# Side-chain changes in an antibody Fv directed at an HTH HARE-type domain

The target is an HTH HARE-type domain-containing protein, and the sequence used here may represent one domain of it. The site combines a helical surface of acidic, polar and hydrophobic side chains with neighbouring loops.

Target sequence: MSKYDQAAIEAVELIYQGATNSPVEAWDIATSELFGKGSWGQKKGCPKNAFLGLCEEGCIEGIPKGLYNTRRKSKNKDYAIKAVKLIKVQPNLLENIKELWNKVTNNSGISHNHQMDVVKALSKKNYIQG

Starting Fv: VH: QVQLQESGPGLVKPSETLSLTCTVSGFSSDIKFIHWVRQAPGKGLEWLGVIVSTGYTNYNTPFTSRLTISVDTSKNQFSLKLSSVTAADTAVYYCARKKKGAFAHWGQGTLVTVSS VL: EIVLTQSPDFQSVTPKEKVTITCRASQSVQGRLHWYQQKPDQSPKLLIKHSSKLVSGIPSRFSGSGSGTDFTLTINSLEAEDAATYYCQQSQSTNTTFGQGTKLEIK

Predicted starting complex, target first:
Amino acid sequence: MSKYDQAAIEAVELIYQGATNSPVEAWDIATSELFGKGSWGQKKGCPKNAFLGLCEEGCIEGIPKGLYNTRRKSKNKDYAIKAVKLIKVQPNLLENIKELWNKVTNNSGISHNHQMDVVKALSKKNYIQG
Amino acid sequence: QVQLQESGPGLVKPSETLSLTCTVSGFSSDIKFIHWVRQAPGKGLEWLGVIVSTGYTNYNTPFTSRLTISVDTSKNQFSLKLSSVTAADTAVYYCARKKKGAFAHWGQGTLVTVSS
Amino acid sequence: EIVLTQSPDFQSVTPKEKVTITCRASQSVQGRLHWYQQKPDQSPKLLIKHSSKLVSGIPSRFSGSGSGTDFTLTINSLEAEDAATYYCQQSQSTNTTFGQGTKLEIK
């Protein structure tokens, strides 16, 4: 389990517990704990935008749909949403992140950078709606 | 089986600081969050705040100036301090664990009386 | 702050009767409303979570319904052991709040 798996779970739990109602703040608190404030790991955009994208689309139980962080489109949001839809149809993809990433990117050869770690963690915890 | 137990002095003088401890026992490695809730005699339940085991807190608005919730992870203990108490702070104080928004686990509670 | 108002404050009831307690929120809590039973000198006990989900081990005579601002706890065929105070609680906001309570007594 990567630290981004743990960051996603902790960020959702921070919201569930009422420590914060902001997905951006939740991610920052979780990644500060796991990577250190201001670190390269905390600043990594791919997993962050995947997480915030799921939040914005209402994919996470208990987190309202909304505009939390992004004024611009993010490919990582689109990848995360597509992954959630694919897992609903083919749940065994949770056990094969490489195959999930290949399907999400249409076998484009784009390198995986923890986006599917976020989706897998939240799916396995049953935090994904539907 | 995680158990929550509140402890502290039952009597506190007005203007002083109320200080309580919630001790977590059993398989406590999963406890990341502890809430404090109080209940004045014959009255309803009032949420005071939450602490993350890393020390991050969020307090109910009326208490932000007087309330401190803290954690000592080496002792599996969560503490509550409420400063400048009055008779209105007389209550049973609970620590509780929240799961998906609901308080599924409660300590037994401890009565604190504020009296001269 | 989301204020929860319960009705009635107090009700004297006969065993085997159906009892209905209401909880009204000052703004929408969607389905994030929960019900507790509290007997004298005891901690609150969770009965219903998320408006209508019965907690494991709670008798099936308890049920919950509602969404948005109006919620109901129902006890079908009240038993003497159900004499207690009942509270609703919302988890929509970070500052979670409770209703003022409804006390049920047995005639």

All structures and binding outcomes described here are computed rather than measured. Binder residues carry H: (heavy chain) or L: (light chain), and target residues have no prefix. Numbering is sequential along each chain and follows no antibody scheme. Each candidate is built on and compared with the reference, the best design so far.

## 1. H:Asn58 to Met and L:Arg32 to His

In the starting Fv, H:Asn58 hydrogen-bonds to the Gly18 backbone and rests against Ala19, while L:Arg32 lies against Gly62. With these changes, binding is expected to decrease sharply relative to the reference.

The candidate cannot be placed reliably on the target, so its contacts offer no explanation. Neither change is kept.

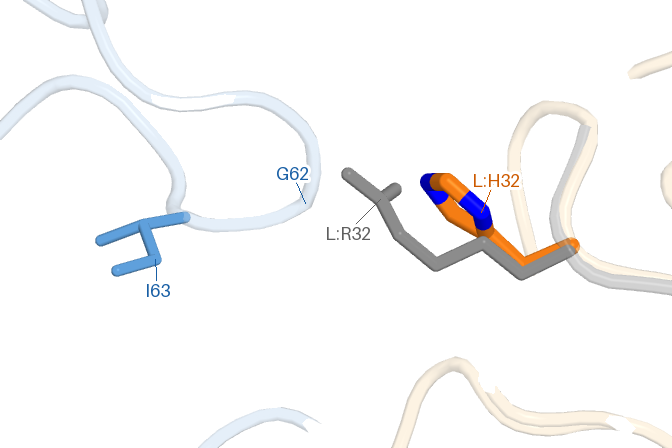
L:Arg32 to His near Gly62 and Ile63, overlaid on the earlier pose, with the old side chain gray, the new one orange and target residues blue. Dashes in these pictures mark polar contacts in a single prediction; the discussion ignores those that don't recur across predictions.

## 2. H:Asn58 to Val and L:Arg32 to Ser

The same residues, contacting Gly18 and Ala19 on one side and Gly62 on the other, receive different replacements. This mutant should bind less avidly than the reference, according to the prediction, and is discarded.

H:Val58 still meets Ala19 but cannot hydrogen-bond through its side chain, and L:Ser32 leaves the target. H:Tyr56 also loses its bond to Glu25. These losses may outweigh the new contacts of H:Lys100 and L:Lys53 with Glu61, and of L:Gln30 with Pro64.

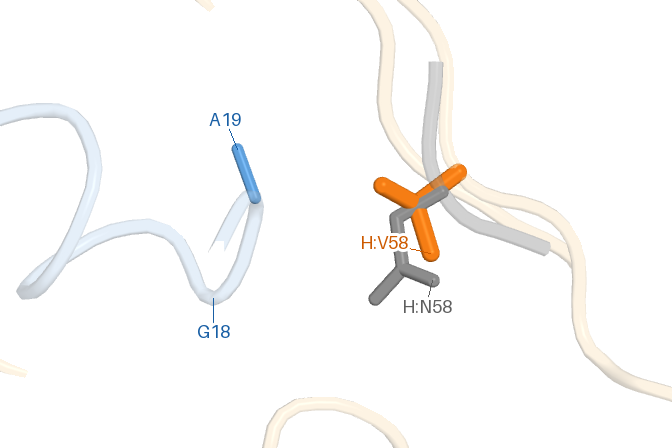
H:Asn58 to Val beside Gly18 and Ala19.

## 3. H:Lys100 to Arg

H:Lys100, in CDR-H3, lies against Tyr16 and Tyr127 and forms a salt bridge with Glu61. The predicted verdict is an improved binder, which becomes the reference.

Arginine preserves these contacts and adds a hydrogen bond to the Asn126 backbone. Its broad guanidinium group probably helps by engaging the acid and the backbone together.

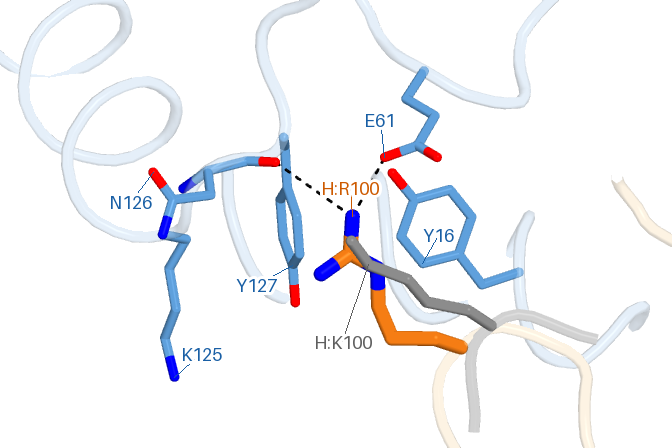
H:Lys100 to Arg among Tyr16, Glu61, Asn126 and Tyr127.

## 4. H:His35 to Trp and H:Val50 to Ile

H:His35 hydrogen-bonds to Gln17, and H:Val50 touches Ala19. Given these changes, predicted binding drops steeply, and the reference stands.

H:Trp35 still bonds to Gln17, and both new side chains press against it. However, the contacts of H:Tyr56 with Glu25, H:Asn58 with Ala19 and L:Arg32 with Gly62 disappear. Extra bulk at the centre may displace the surrounding interface.

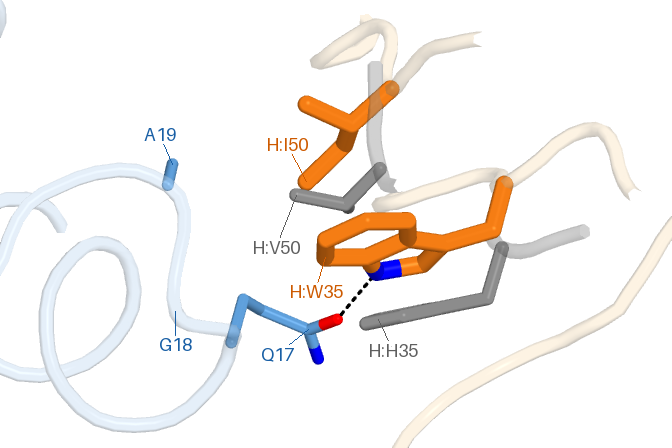
H:Val50 to Ile and H:His35 to Trp around Gln17, Gly18 and Ala19.

## 5. H:Lys32 to Tyr and H:Asn58 to Thr

H:Lys32 forms salt bridges with Glu10 and Glu33, while H:Asn58 contacts Gly18 and Ala19. From what the model says, the pair likely has no appreciable effect on binding, and it is not adopted.

H:Tyr32 makes no lasting contact, whereas H:Thr58 touches Ala19 and bonds to its backbone. Either the lysine's salt bridges contribute little or threonine compensates for their loss.

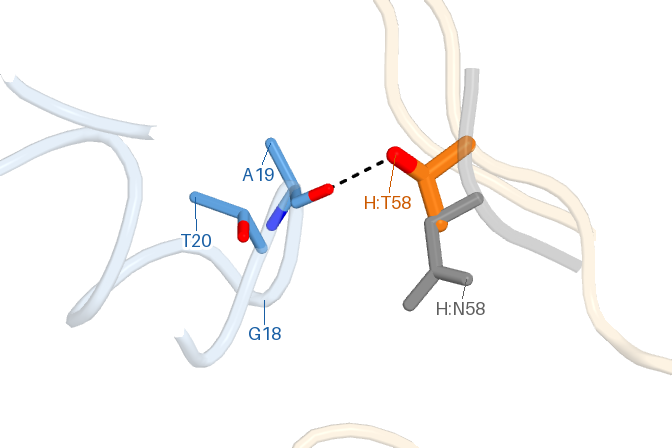
H:Asn58 to Thr beside Gly18, Ala19 and Thr20.

## 6. H:Tyr56 to His and H:Asn58 to Tyr

H:Tyr56 sits against Ala19 and Ile29 and hydrogen-bonds to Glu25, next to the H:Asn58 contacts with Gly18 and Ala19. What this candidate does to modelled binding is reduce it greatly, so it is set aside.

No dependable bound arrangement emerges. Histidine may be too short to replace tyrosine, or H:Tyr58 may crowd the target loop, but both ideas are conjecture.

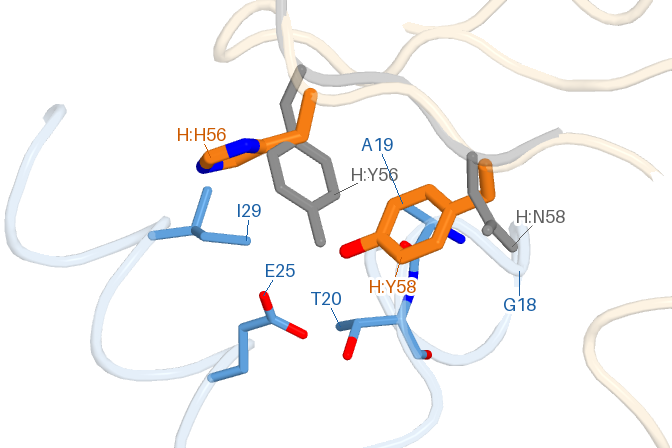
H:Tyr56 to His and H:Asn58 to Tyr, overlaid on the earlier pose near Gly18, Ala19, Glu25 and Ile29.

## 7. H:Asp30 to Arg and H:Ile34 to Val

Neither of these CDR-H1 residues consistently touches the target. Once both are changed, binding is expected to increase, and the candidate becomes the reference.

H:Arg30 forms salt bridges with Glu10 and Glu33 and leans on Leu34, while H:Val34 stays out of contact. Turning a negative charge positive beside an acidic patch is the plausible explanation, although neither change is tested alone.

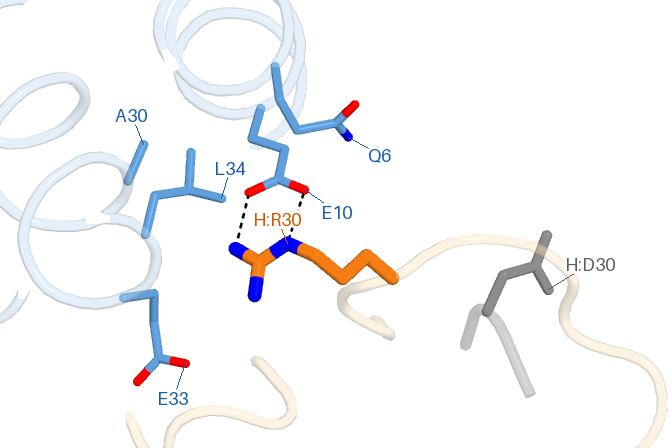
H:Asp30 to Arg near Glu10, Glu33 and Leu34, with the old binder overlaid on the new pose.

## 8. H:Thr57 to Asn and H:Lys98 to Val

H:Thr57 has no persistent contact, while H:Lys98 lies along Gln17 and bonds to it through its own backbone. The mutant is predicted to bind less avidly than the reference and is not kept.

H:Val98 retains the Gln17 interactions, and H:Asn57 remains unengaged. The contacts do not explain the decline.

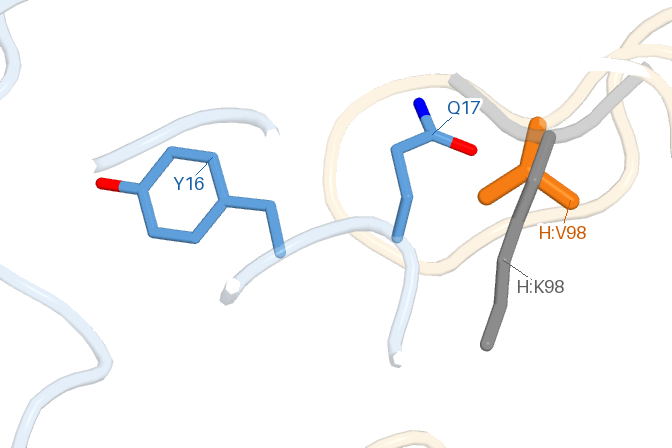
H:Lys98 to Val beside Tyr16 and Gln17.

## 9. H:Ile31 to Asn

H:Ile31 rests against Glu10. The computed verdict is an impaired binder, so isoleucine stays.

H:Asn31 gains a hydrogen bond to Glu10, but H:Arg30 parts from Leu34 and H:Val52 from Leu14. Isoleucine appears to support hydrophobic packing worth more than the new polar contact.

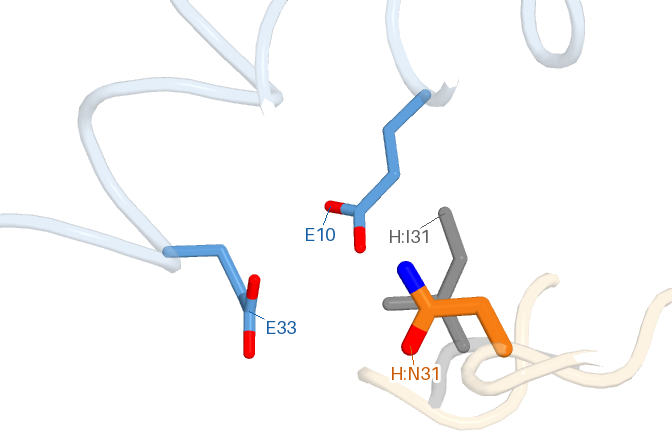
H:Ile31 to Asn near Glu10 and Glu33.

## 10. H:Lys98 to Val and L:Arg32 to Gln

In the reference, H:Lys98 engages Gln17 and L:Arg32 meets Gly62. With these replacements, predicted binding drops, and neither is carried forward.

H:Val98 again preserves the Gln17 contacts, while L:Gln32 only grazes Gly62. The valine shared with candidate 8 is a possible cause, but reduced light-chain contact could also contribute.

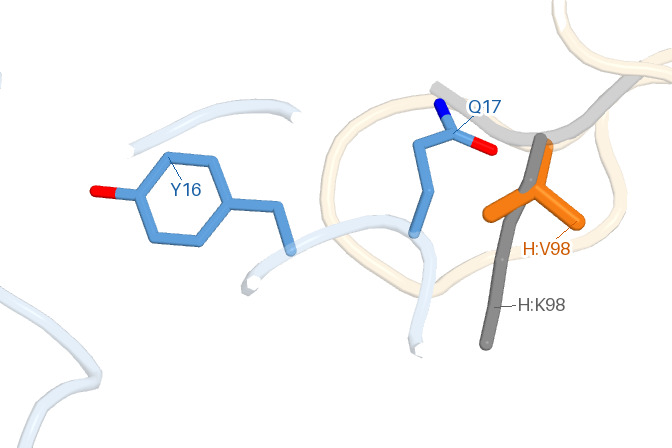
H:Lys98 to Val with Tyr16 and Gln17.

## 11. H:Val52 to Ala and H:Lys98 to Arg

H:Val52 contacts Leu14, and H:Lys98 contacts Gln17. According to the model, this pair likely diminishes binding, leaving the reference unchanged.

H:Arg98 keeps the Gln17 contacts and adds a bond to that residue's backbone. H:Ala52 no longer reaches Leu14, and H:Arg30 loses its salt bridge with Glu33. Uncovering Leu14 may be costly, though the effect of H:Arg98 cannot be separated.

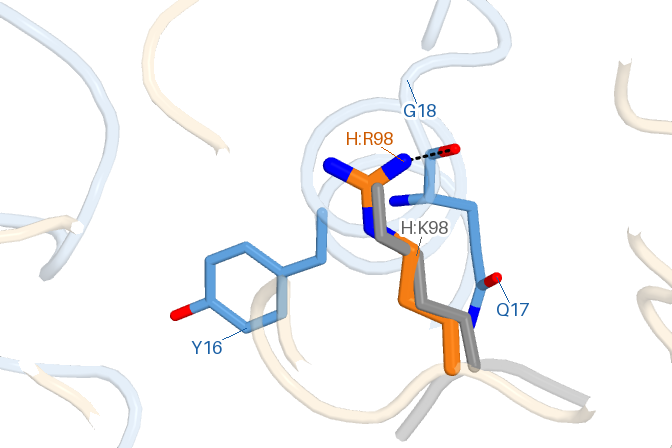
H:Lys98 to Arg beside Tyr16, Gln17 and Gly18.

## 12. H:His35 to Thr

H:His35 supplies a hydrogen bond to Gln17. The predicted effect of this change is to reduce binding severely, so histidine is retained.

H:Thr35 loses touch with the target, and the H:Arg30 salt bridge with Glu33 breaks. A new bond from H:Arg100 to the Lys125 backbone does not compensate. Threonine is probably too short for Gln17, and candidate 4 suggests that fit matters alongside hydrogen bonding.

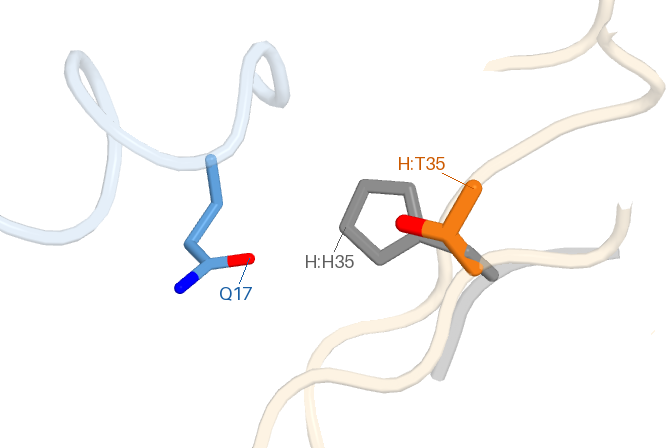
H:His35 to Thr opposite Gln17.

## 13. H:Ile31 to Tyr and H:Lys98 to Thr

H:Ile31 touches Glu10, while H:Lys98 adjoins Gln17. With both replaced, binding is expected to decrease greatly, and the candidate is dropped.

Its position on the target is uncertain, so new contacts cannot be assigned. Other candidates altering either position also fare worse, making both changes possible contributors.

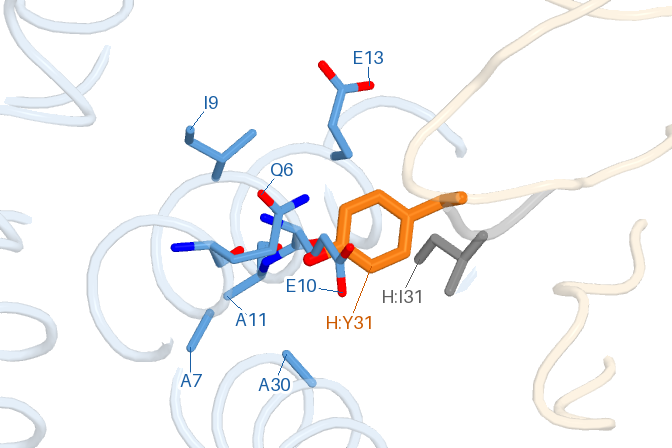
H:Ile31 to Tyr, overlaid on the earlier pose near Gln6, Ile9, Glu10 and Glu13.

## 14. L:Arg32 to Trp

L:Arg32, in CDR-L1, lies against Gly62. As modelled, the mutant should bind about as well as the reference, which remains in place.

The indole ring spreads across Tyr16, Glu61 and Gly62 without evident benefit. A positive charge therefore seems dispensable here, at least when another large side chain takes its place.

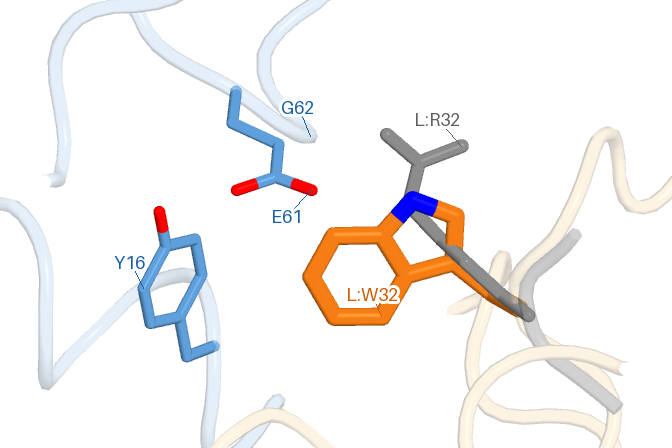
L:Arg32 to Trp beside Tyr16, Glu61 and Gly62.

## 15. H:Thr54 to Arg and H:Asn58 to Leu

H:Thr54 sits against Glu33, and H:Asn58 contacts Gly18 and Ala19. The predicted verdict is a heavily impaired binder, and neither change is kept.

H:Arg54 merely brushes Glu33, forming no salt bridge, and H:Leu58 scarcely reaches Ala19. L:Arg32 leaves Gly62, although H:His35 and H:Gly101 gain bonds to the target backbone. The result fits a preference for a small polar residue at H:58 without isolating it.

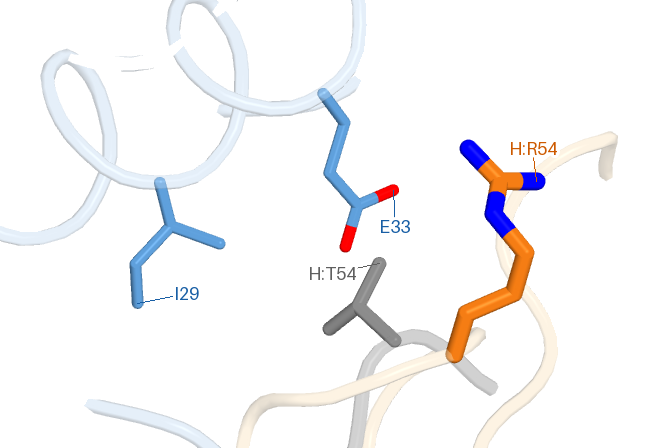
H:Thr54 to Arg near Ile29 and Glu33.

## 16. H:Arg97 to Asn and H:Gly101 to Phe

In CDR-H3, H:Arg97 makes no stable target contact and H:Gly101 only skims Tyr16. Given these changes, predicted binding rises, and the candidate becomes the reference.

H:Phe101 nestles against Ile15, Tyr16 and Gly62, and its backbone bonds to that of Tyr16. H:His35 gains a bond to the Gln17 backbone, while H:Asn58 loses contact with Ala19. The ring likely fills space that glycine leaves empty. H:Asn97 hardly touches Gln17 but could contribute through loop shape.

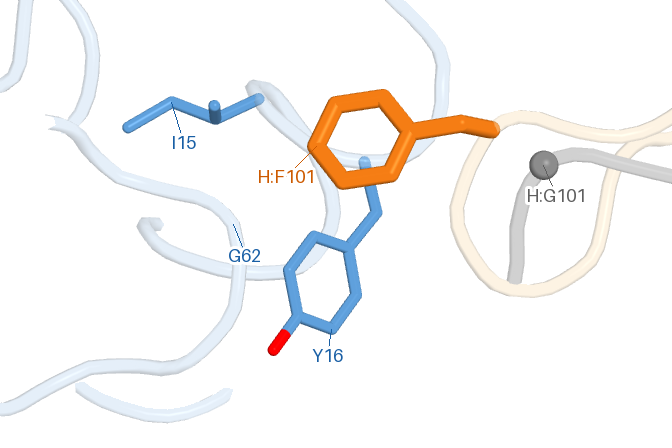
H:Gly101 to Phe among Ile15, Tyr16 and Gly62.

## 17. H:Phe33 to Gln and H:Thr54 to Tyr

H:Phe33 covers Glu13, Leu14 and Gln17, and H:Thr54 meets Glu33. The model indicates that this pair likely diminishes binding, so it is not adopted.

H:Gln33 touches only Gln17, while H:Tyr54 spans Leu14, Ile29 and Glu33. H:Ser29 and H:Ile31 gain contacts, but H:Arg30 loses Glu33 and Leu34, and H:His35 loses its bond to the Gln17 side chain. New packing nearby apparently cannot offset disruption of the centre.

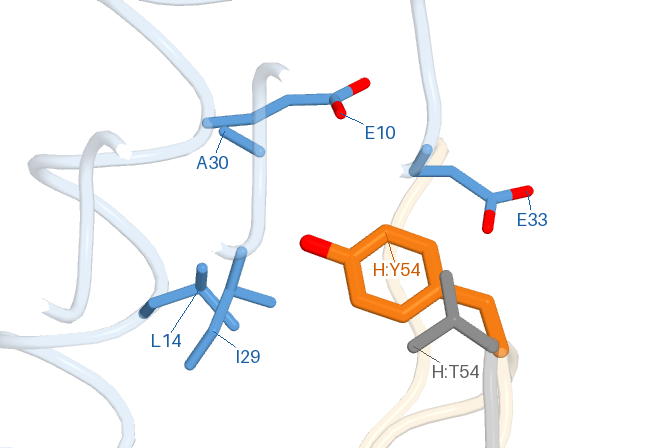
H:Thr54 to Tyr near Leu14, Ile29 and Glu33.

## The final design and what the target favors

The best design is candidate 16, which is predicted to bind far better than the starting Fv. It combines H:Asp30 to Arg, H:Ile34 to Val, H:Arg97 to Asn, H:Lys100 to Arg and H:Gly101 to Phe, and its interface is modelled with confidence.

Final Fv: VH: QVQLQESGPGLVKPSETLSLTCTVSGFSSRIKFVHWVRQAPGKGLEWLGVIVSTGYTNYNTPFTSRLTISVDTSKNQFSLKLSSVTAADTAVYYCANKKRFAFAHWGQGTLVTVSS VL: EIVLTQSPDFQSVTPKEKVTITCRASQSVQGRLHWYQQKPDQSPKLLIKHSSKLVSGIPSRFSGSGSGTDFTLTINSLEAEDAATYYCQQSQSTNTTFGQGTKLEIK

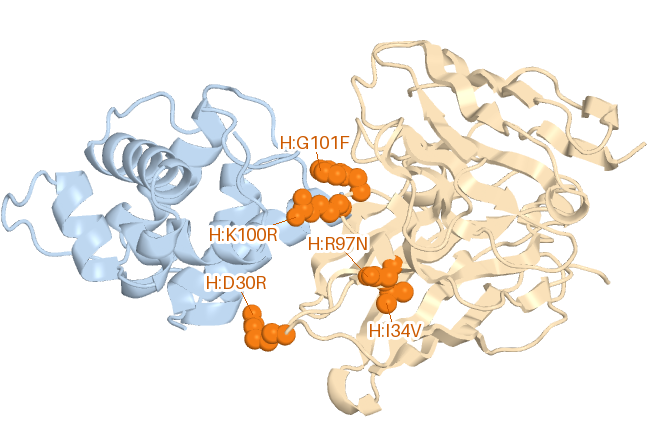
The final complex, with the target pale blue, the binder pale orange and side chains that differ from the start as orange spheres.

The predictions favor a close fit around the target's Glu13 to Ala19 segment, supplied mainly by the heavy chain. H:His35 hydrogen-bonds to Gln17, flanked by aromatic H:Phe33 and long H:Lys98. Hydrophobic H:Ile31, H:Val52 and H:Phe101 extend the packing, and H:Tyr56 combines a ring with a hydroxyl for Glu25. The light chain contacts the target's loops through L:Thr94 and a large residue at L:32.

Around this centre, the predictions favor arginine at H:30, facing Glu10 and Glu33, and at H:100, facing Glu61. Only the latter gain is isolated by a single change. Asparagine or threonine seems safest at H:58, although that evidence comes from paired changes and the position is not a steady contact in the final complex.

The predictions disfavor threonine at H:35 and asparagine at H:31. Less directly, they argue against crowding Gln17, trimming the cover over Leu14, replacing H:Lys98, or putting hydrophobic or bulky residues at H:58. New contacts appear most useful when the central ones stay intact.